The target is sirohydrochlorin chelatase from Saccharicrinis aurantiacus.

Target sequence: MQNTTLIILGHGSKSKNAIEDFNYIVKLVADKNEFKNVAGAHMEIAEPSLQDVVKDLYEKGERDFVIFPYFLYNGMHIRFDIPGILDKLKAEYEGISFDFTAPIGQDPIMADLIVNKVSTHIAAK

Starting antibody Fv, numbered sequentially along its heavy (H:) and light (L:) chains: VH: QVQLQQSGPELEKPGASVKISCKASGYNSTLLGANWVKQSHGKSLEWIGLIDTWFKETSYNQKFRGKATLTVDKSSSTAYMDLLSLTSEDSAVYFCARMTSSKGGLDYWGSGTPVTVSS VL: DIELTQSPAIMSASPGEKVTMTCSASSSVSYVHWYQQKSGTSPKRWIYDTSKLASGVPGRFSGSGSGNSYSLTISSVEAEDDATYYCQQFQDDISTFGSGTKVEIK

Modelled complex:
């Protein structure tokens, strides 16, 4: 994956705390050193937008992007809105390519995370 | 601009099946949310169903469950609709249309595929 | 499924008249979209997201509404507006169309 440019895409929020939590996860993924580039972007509301991040990276020479939706479920935004945005970006930027993964949703690692969070909470009582 | 190219007219006998195609062209665009719409001669528009191209999840108008089957080939940007067990009531023009937003608007439409089921 | 009822089914107008057609939903919807269809052609997106005009649509057209009640208005009809207009909604992965309003220009 050292040749992969990853965009972690959040929904967006007005909450400063929610934005900070999202940015922290993006930093943790970047610190794994598994990817060429890791950037955080937002679908709406918060900055930077997906469009802003793609423009910036394209101007720096990037052409091939993997989009990871930081969403719990495969909802209407993932099925329609995000692909719609990517379609417009393909028309706007020559030579650009997107790959779009499944969301967090159904990964077995999520079950482990839930158990760990609940166990830690109970133990701290 | 995206163009939706539909397969040509079909003439079929009762009881047959037909497969209609809809291909997105221009700028490497996909169909995104491919929708299918029936219009019998002189009648209104009737929504059949949709399929998204990334996850291939389908949704159908209940009236068309068992009549229509939607599939997509993402690599060729082509959506397909199979119509099964044709009757004269299936004679219509069938449109594909593209949906790019969860708000549900259909931004581009194909030219339509006439299907005629002879008696 | 959400039923869309369009009214009137057919209307006649002379050039320069203001016309309004309605689209009533059986339960509340977030957006209604409108399509113009001329005889023998594919529908064209006309108004989307309730009130936004599609590219190339004349400014005499407007859309409005919320909840259960939506409308399309032509402030001063022209001969080229002779067509059928369909409303459409999409909620919970299900779409429906209204039965259409045929506008005949004399």
């Amino acid at each position: 994956m050292q040749n992969t440019t990853l965009i972690i895409l959040g929904h967006g929020s007005k909450s400063k705390n929610a934005i900070e939590d999202f940015n922290y996860i993006v930093k943790l993924v970047a610190d794994k050193n598994e990817f060429k580039n890791v950037a955080g972007a937002h679908m709406e509301i918060a900055e930077p937008s997906l469009q802003d991040v793609v423009k910036d990276l394209y101007e720096k020479g990037e052409r091939d992007f993997v989009i990871f939706p930081y969403f719990l479920y495969n909802g209407m935004h993932i099925r329609f809105d995000i692909p719609g945005i990517l379609d417009k970006l393909k028309a706007e930027y020559e030579g650009i390519s997107f790959d779009f993964t499944a969301p967090i949703g159904q990964d077995p690692i999520m079950a482990d995370l839930i158990v760990n969070k609940v166990s830690t909470h109970i133990a701290a009582k | 601009q995206v163009q939706l190219q539909q397969s040509g007219p079909e003439l079929e006998k009762p009881g047959a099946s037909v497969k209609i195609s809809c291909k997105a062209s221009g700028y490497n665009s996909t169909l995104l949310g491919a929708n299918w719409v029936k219009q019998s001669h002189g009648k209104s528009l009737e929504w059949i169903g949709l399929i998204d191209t990334w996850f291939k999840e389908t949704s159908y108008n209940q009236k068309f469950r068992g009549k229509a089957t939607l599939t997509v080939d993402k690599s060729s940007s082509t959506a397909y609709m199979d119509l099964l067990s044709l009757t004269s009531e299936d004679s219509a023009v069938y449109f594909c249309a593209r949906m790019t937003s969860s708000k549900g608007g259909l931004d581009y439409w194909g030219s339509g595929t006439p299907v005629t089921v002879s008696s | 499924d959400i039923e869309l009822t369009q009214s009137p089914a057919i209307m006649s107008a002379s050039p320069g008249e203001k016309v309004t057609m309605t689209c009533s939903a059986s339960s509340s919807v977030s957006y209604v979209h409108w399509y113009q269809q001329k005889s023998g052609t594919s529908p064209k997106r006309w108004i989307y997201d309730t009130s936004k005009l599609a590219s190339g649509v004349p400014g005499r057209f407007s859309g409005s509404g919320s909840g259960n009640s939506y409308s399309l208005t032509i402030s001063s009809v022209e001969a080229e507006d002779d067509a059928t207009y369909y409303c459409q909604q999409f909620q919970d992965d299900i779409s429906t169309f209204g039965s259409g309003t045929k506008v005949e220009i004399k």

All structures and binding outcomes described here are computed predictions, not measurements.

## Mutant 1: H:T100W and H:S101I

In CDR-H3, H:T100 grazes the target's F80, D81 and G84 (target residues carry no prefix), while H:S101 hydrogen-bonds to D81. Judged against the starting design, our first template, the mutant's predicted hold is far looser. No reliable binding pose emerges. Added bulk may crowd the target helix, and isoleucine cannot replace the serine's hydrogen bond.

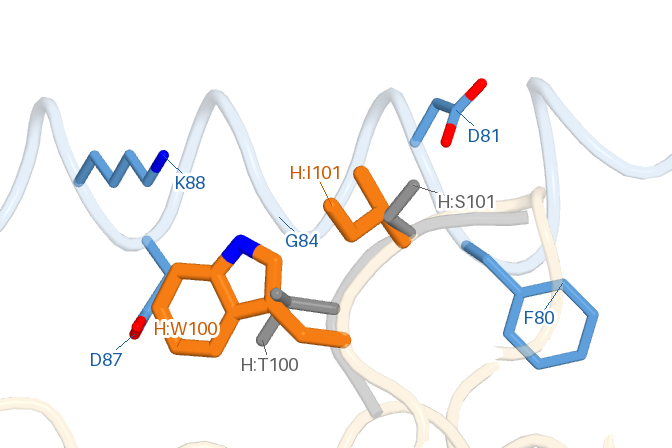
H:T100W and H:S101I near target F80, D81 and G84, with old side chains gray, new ones orange and target residues blue. Throughout, dashed lines are the polar contacts of just the one model drawn; the text goes by what most predictions agree on, which may be fewer bonds.

## Mutant 2: H:E57L and L:D92S

H:E57 in CDR-H2 hydrogen-bonds to N74 and meets R79 through packing, a salt bridge and a backbone hydrogen bond. L:D92 in CDR-L3 only brushes M76. The mutant is predicted to bind about as tightly as the template, which stays. Leucine keeps the packing and backbone bond, while serine makes no lasting contact. The lost salt bridge and N74 bond seem dispensable in this setting.

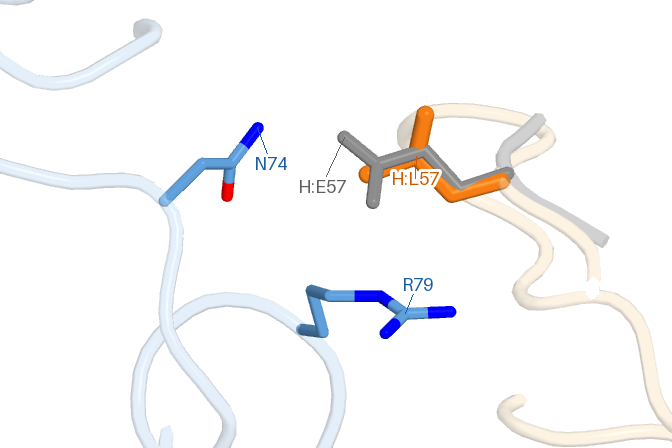
H:E57L with target N74 and R79.

## Mutant 3: H:S29G and L:D93E

H:S29 in CDR-H1 has no consistent target contact, whereas L:D93 lies against M76 and forms a salt bridge with R79. This mutant ranks roughly level with the template for predicted binding and is not adopted. Glycine remains out of contact and glutamate preserves both interactions, which probably explains the unchanged result.

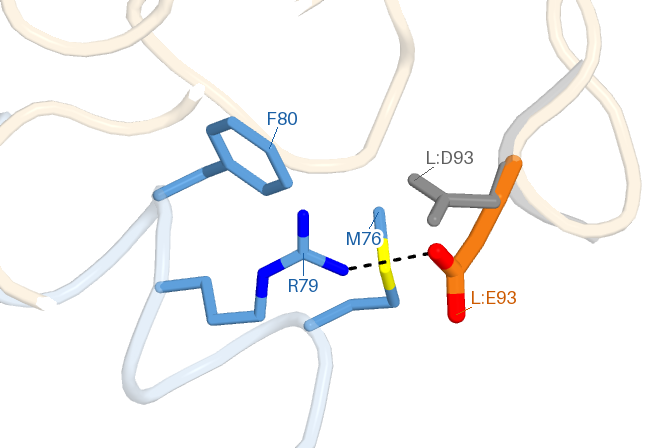
L:D93E with target M76, R79 and F80.

## Mutant 4: H:L32I and H:F55I

H:L32 in CDR-H1 rests against P83 and D87, and H:F55 in CDR-H2 against N74, I78, R79 and F100. Together, the substitutions make a far better predicted binder, which becomes the template.

H:I32 additionally reaches F80. H:I55 keeps only N74 and R79, but its neighbor H:W54 gains contact with I78 and T101 and a hydrogen bond to N74, while H:E57 loses its hydrogen bonds. The smaller residue at H:55 may let the tryptophan settle in, although neither substitution is tested alone.

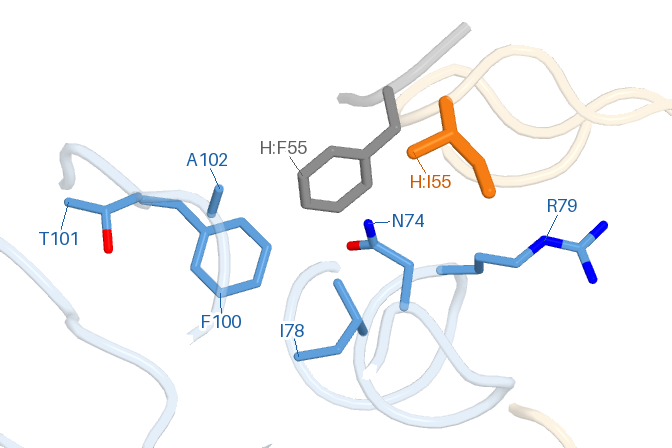
H:F55I with target N74, I78, R79 and F100.

## Mutant 5: H:T100P and L:D93E

H:T100 skims F80, D81 and G84, and L:D93 engages M76 and R79. In the model, the mutant binds more avidly, and both substitutions enter the template. The contacts at both positions are unchanged and do not explain the gain. Since L:D93E made no evident difference in mutant 3, proline stiffening CDR-H3 is a plausible but unproven cause.

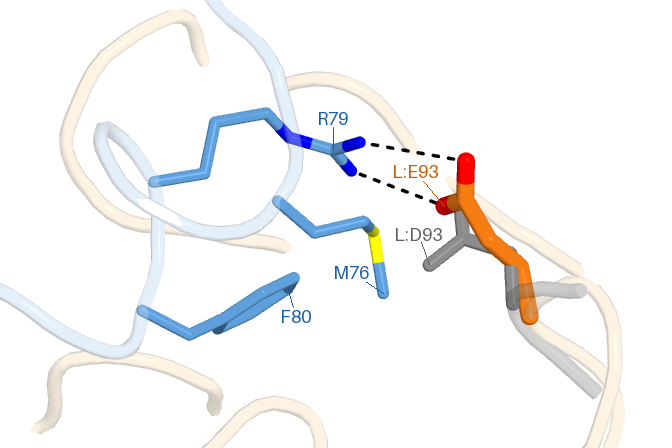
L:D93E with target M76, R79 and F80.

## Mutant 6: H:M99Y and L:E93I

H:M99 in CDR-H3 presses against F80, while L:E93 touches M76 and pairs with the charge of R79. The prediction classes this mutant as strongly affinity-reducing, and the template stays. The complex cannot be modelled with confidence. A rigid ring may not fit where flexible methionine does, and isoleucine gives up the salt bridge.

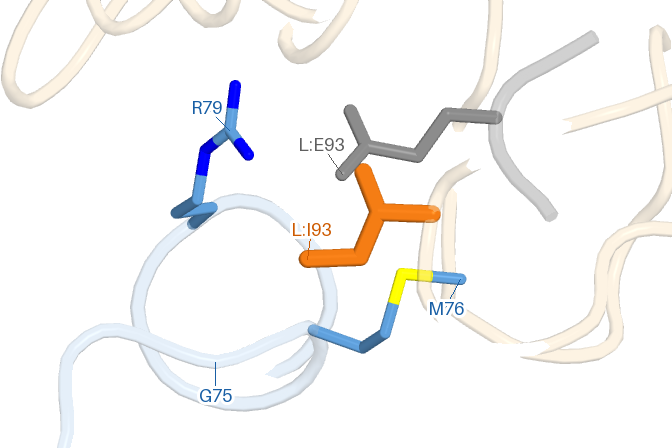
L:E93I with target G75, M76 and R79.

## Mutant 7: H:I32L and H:I55F

These substitutions reverse those of mutant 4. In the template, H:I32 contacts F80 and P83, and H:I55 contacts N74 and R79. The mutant's computed grip is far looser, so both isoleucines stay.

Leucine loses F80 and touches G84 and D87. Phenylalanine regains I78 and F100, while H:W54 gives up I78, T101 and its N74 hydrogen bond. Hydrogen bonds from H:E57 return, and H:T30 gains one to D87, without rescuing the result. This supports the idea that seating the tryptophan matters more than these polar contacts.

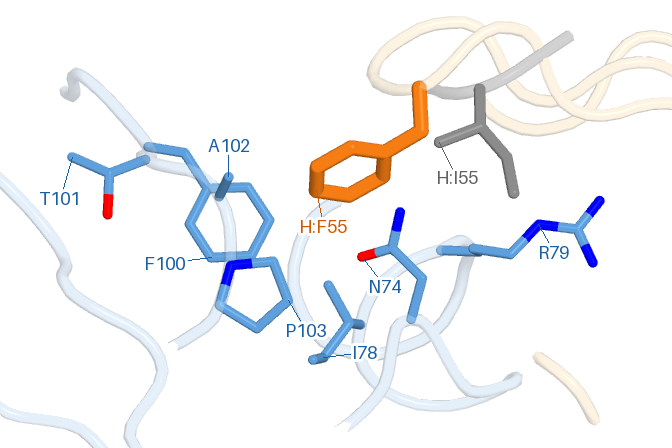
H:I55F with target N74, I78, R79 and F100.

## Mutant 8: H:D52E and H:P100G

H:D52 in CDR-H2 sits against R79 and F80 and forms a salt bridge with R79; H:P100 lightly touches F80, D81 and G84. The mutant is expected to bind far less tightly than the template and is set aside. No dependable pose is found. Glutamate may be too long for the site, and glycine may leave CDR-H3 too flexible.

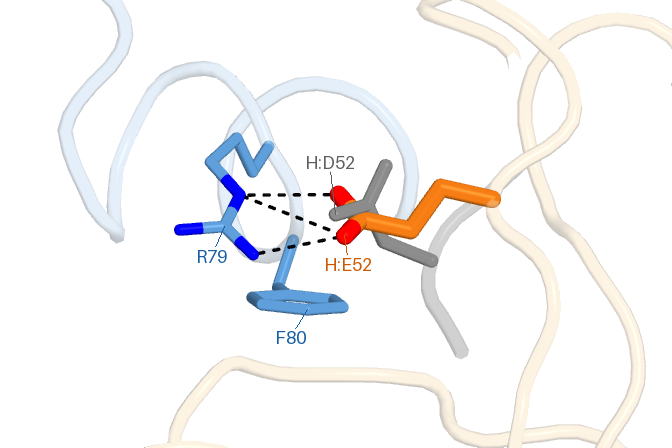
H:D52E with target R79 and F80.

## Mutant 9: H:L50K and H:D52Y

H:L50 in CDR-H2 makes hydrophobic contact with F80, and H:D52 pairs with R79. Compared with the template, which stays, the mutant ranks far lower for predicted binding. Its placement on the target is uncertain. Lysine would bring positive charge to a nonpolar contact near R79, just as bulky tyrosine removes a negative one, so either could be responsible.

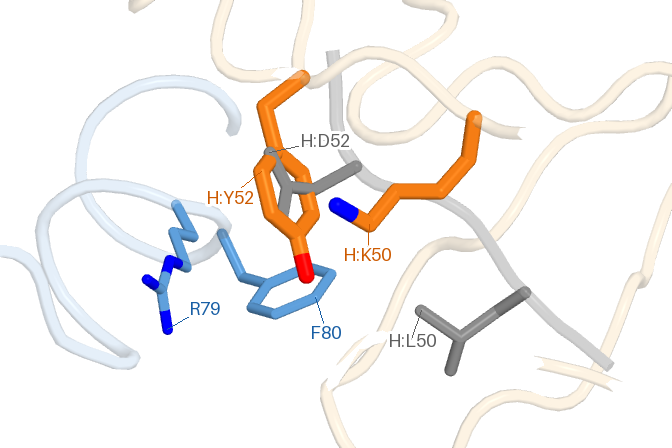
H:L50K and H:D52Y with target R79 and F80.

## Mutant 10: H:Y27R and H:N28G

In CDR-H1, H:Y27 makes no persistent target contact, while H:N28 lies against K90 and shares a backbone hydrogen bond with it. The substitutions yield a better predicted binder, and both join the template. Arginine just reaches K90 and E94, and glycine grazes D87 and K90. Such faint contacts hardly explain the gain, though attraction to E94 or a more relaxed loop could contribute.

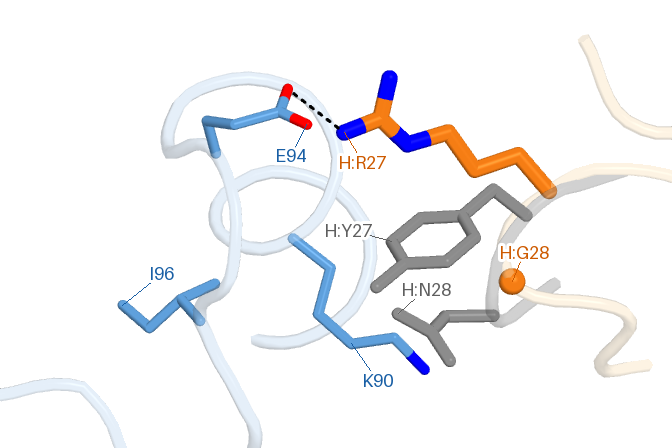
H:Y27R and H:N28G with target K90, E94 and I96.

## Mutant 11: H:P100R and L:E93Q

H:P100 brushes F80, D81 and G84, while L:E93 contacts M76 and bridges to R79. The mutant is modelled as binding far less avidly, leaving the template in place.

Arginine meets G84 and forms a salt bridge with D87, but also presses against the like-charged K88. Glutamine keeps M76 and reduces the R79 salt bridge to a hydrogen bond. Elsewhere, H:S101 loses its bond to D81 and H:W54 its contact with R79. The new ion pair apparently cannot offset the repulsion and these losses.

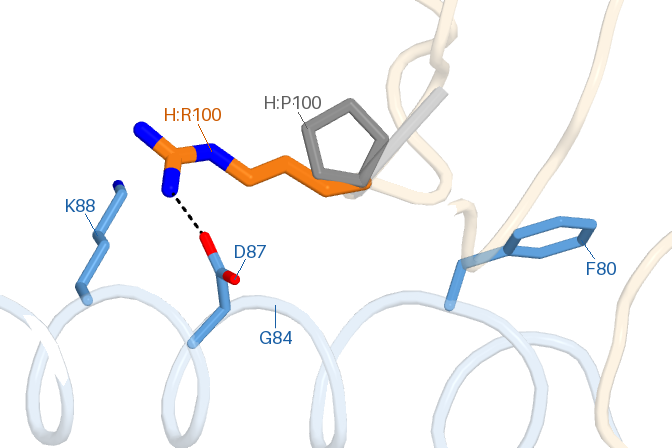
H:P100R with target G84, D87 and K88.

## Mutant 12: H:E57L and H:S101N

H:E57 now offers R79 packing and a salt bridge, and H:S101 hydrogen-bonds to D81. By prediction the pair is affinity-reducing, and it is not carried forward. Leucine retains only the packing, asparagine merely skims F80 and D81, and H:T30 gains a hydrogen bond to D87. Because H:E57L was tolerated in mutant 2, the lost serine bond is the likelier cause, although the template has since changed.

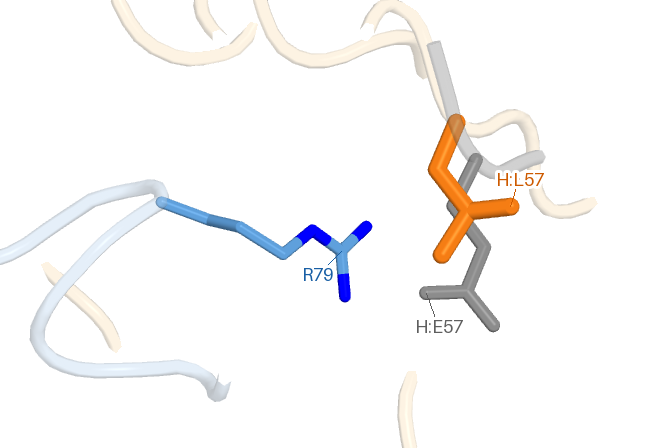
H:E57L with target R79.

## Mutant 13: H:W54V and L:E93Y

H:W54 hydrogen-bonds to N74 and spreads across I78, R79, F100, T101 and A102; L:E93 engages M76 and R79. The mutant's predicted hold is looser than that of the template, which stays. Valine keeps only I78, R79 and F100, and tyrosine touches M76 and R79 without a salt bridge. Lost coverage and lost charge pairing probably outweigh the bond H:T30 gains to D87.

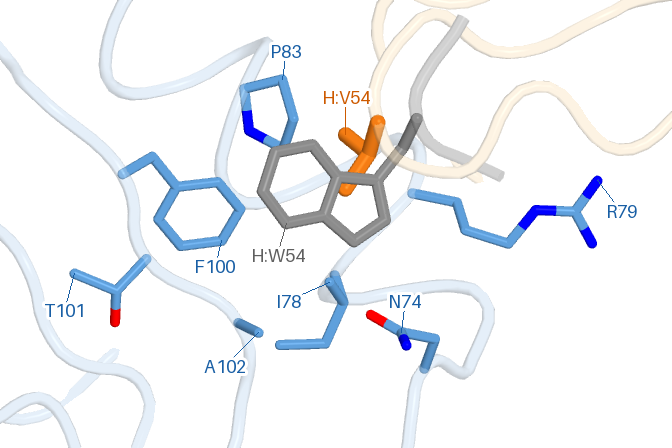
H:W54V with target N74, I78, R79, F100, T101 and A102.

## Mutant 14: H:M99L and L:E93D

H:M99 lies against F80, and L:E93 reaches both M76 and R79. The mutant is computed to bind less tightly, so the template is retained. Leucine still contacts F80, while aspartate keeps the salt bridge but loses M76. Aspartate did reach M76 in earlier templates, so glutamate's extra length may matter only in this setting, or branched leucine may fit less well.

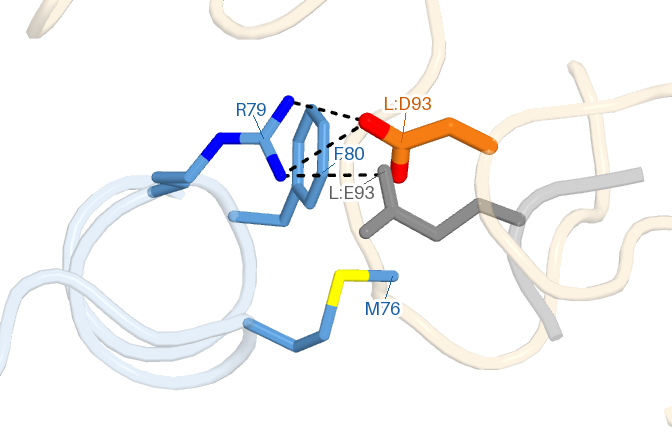
L:E93D with target M76, R79 and F80.

## Mutant 15: H:R98P and H:S101Y

In CDR-H3, H:R98 forms a salt bridge with D87, and H:S101 hydrogen-bonds to D81. The mutant ranks far below the template for predicted binding and is dropped. No convincing pose results. Proline removes the charge and may distort the base of the loop, while tyrosine is probably too large for the serine's place.

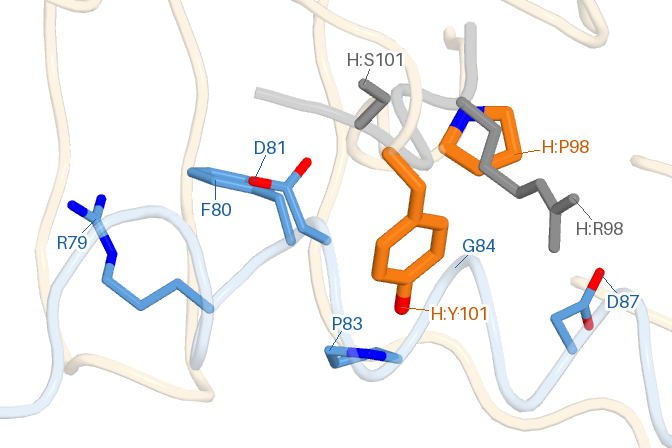
H:R98P and H:S101Y laid onto the earlier design's pose, with target F80, D81 and D87.

## Mutant 16: H:D52E and H:S101D

H:D52 contacts F80 and pairs with R79, while H:S101 bonds to D81. These substitutions make a far poorer predicted binder, and the template stays. Glutamate preserves the contacts at H:52, and H:T30 gains a bond to D87, but the new aspartate puts negative charge beside D81. Repulsion replacing a hydrogen bond is the clearest explanation, though mutant 8 leaves H:D52E under suspicion too.

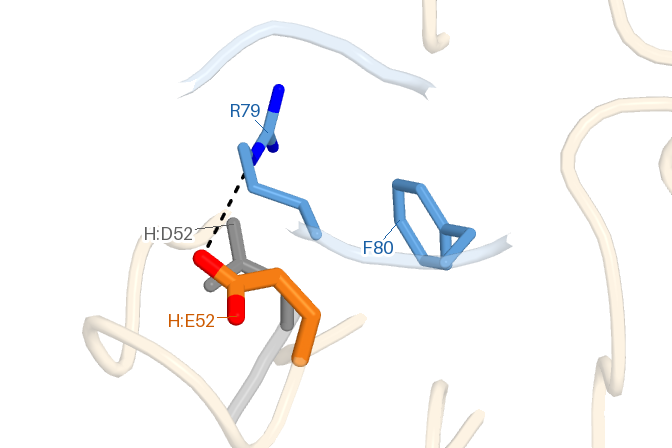
H:D52E with target R79 and F80.

## The final design and the target's preferences

The best design is mutant 10, carrying H:Y27R, H:N28G, H:L32I, H:F55I, H:T100P and L:D93E. It has a confidently modelled interface and is predicted to bind far better than the start.

Final sequence: VH: QVQLQQSGPELEKPGASVKISCKASGRGSTLIGANWVKQSHGKSLEWIGLIDTWIKETSYNQKFRGKATLTVDKSSSTAYMDLLSLTSEDSAVYFCARMPSSKGGLDYWGSGTPVTVSS VL: DIELTQSPAIMSASPGEKVTMTCSASSSVSYVHWYQQKSGTSPKRWIYDTSKLASGVPGRFSGSGSGNSYSLTISSVEAEDDATYYCQQFQDEISTFGSGTKVEIK

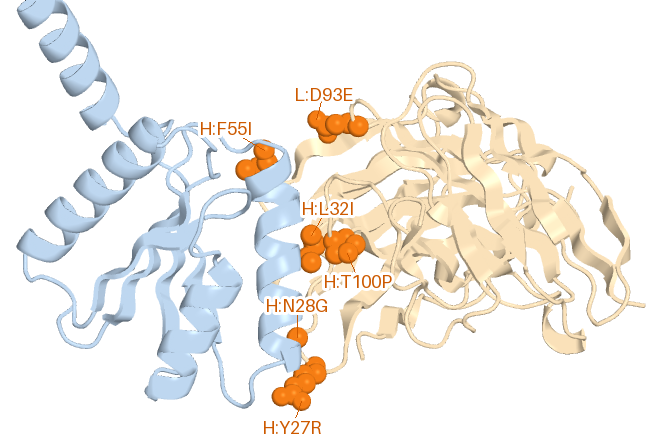
The final complex, with the target pale blue, the binder pale orange and side chains that differ from the start as orange spheres.

The predictions favor a binder that surrounds the target's helical stretch from M76 to D87 with matched chemistry. R79 takes acidic partners, with aspartate at H:52 and glutamate at L:93, while the charge at H:57 appears less important. F80 takes nonpolar side chains at H:I32, H:L50 and H:M99, and M76 meets L:F90. D81 accepts hydrogen bonds from the small serines H:S101 and H:S102, and D87 pairs with H:R98. The patch around N74, I78 and F100 suits tryptophan at H:54 with a compact isoleucine beside it. Proline at H:100 and the H:R27 and H:G28 pair are favored for less certain reasons.

Because substitutions come in pairs, the cautions are inferences. The predictions disfavor bulk at H:99 to H:101, negative charge beside D81, positive charge beside K88, the loss of the acid at H:52 or L:93, and restoring H:L32 together with H:F55.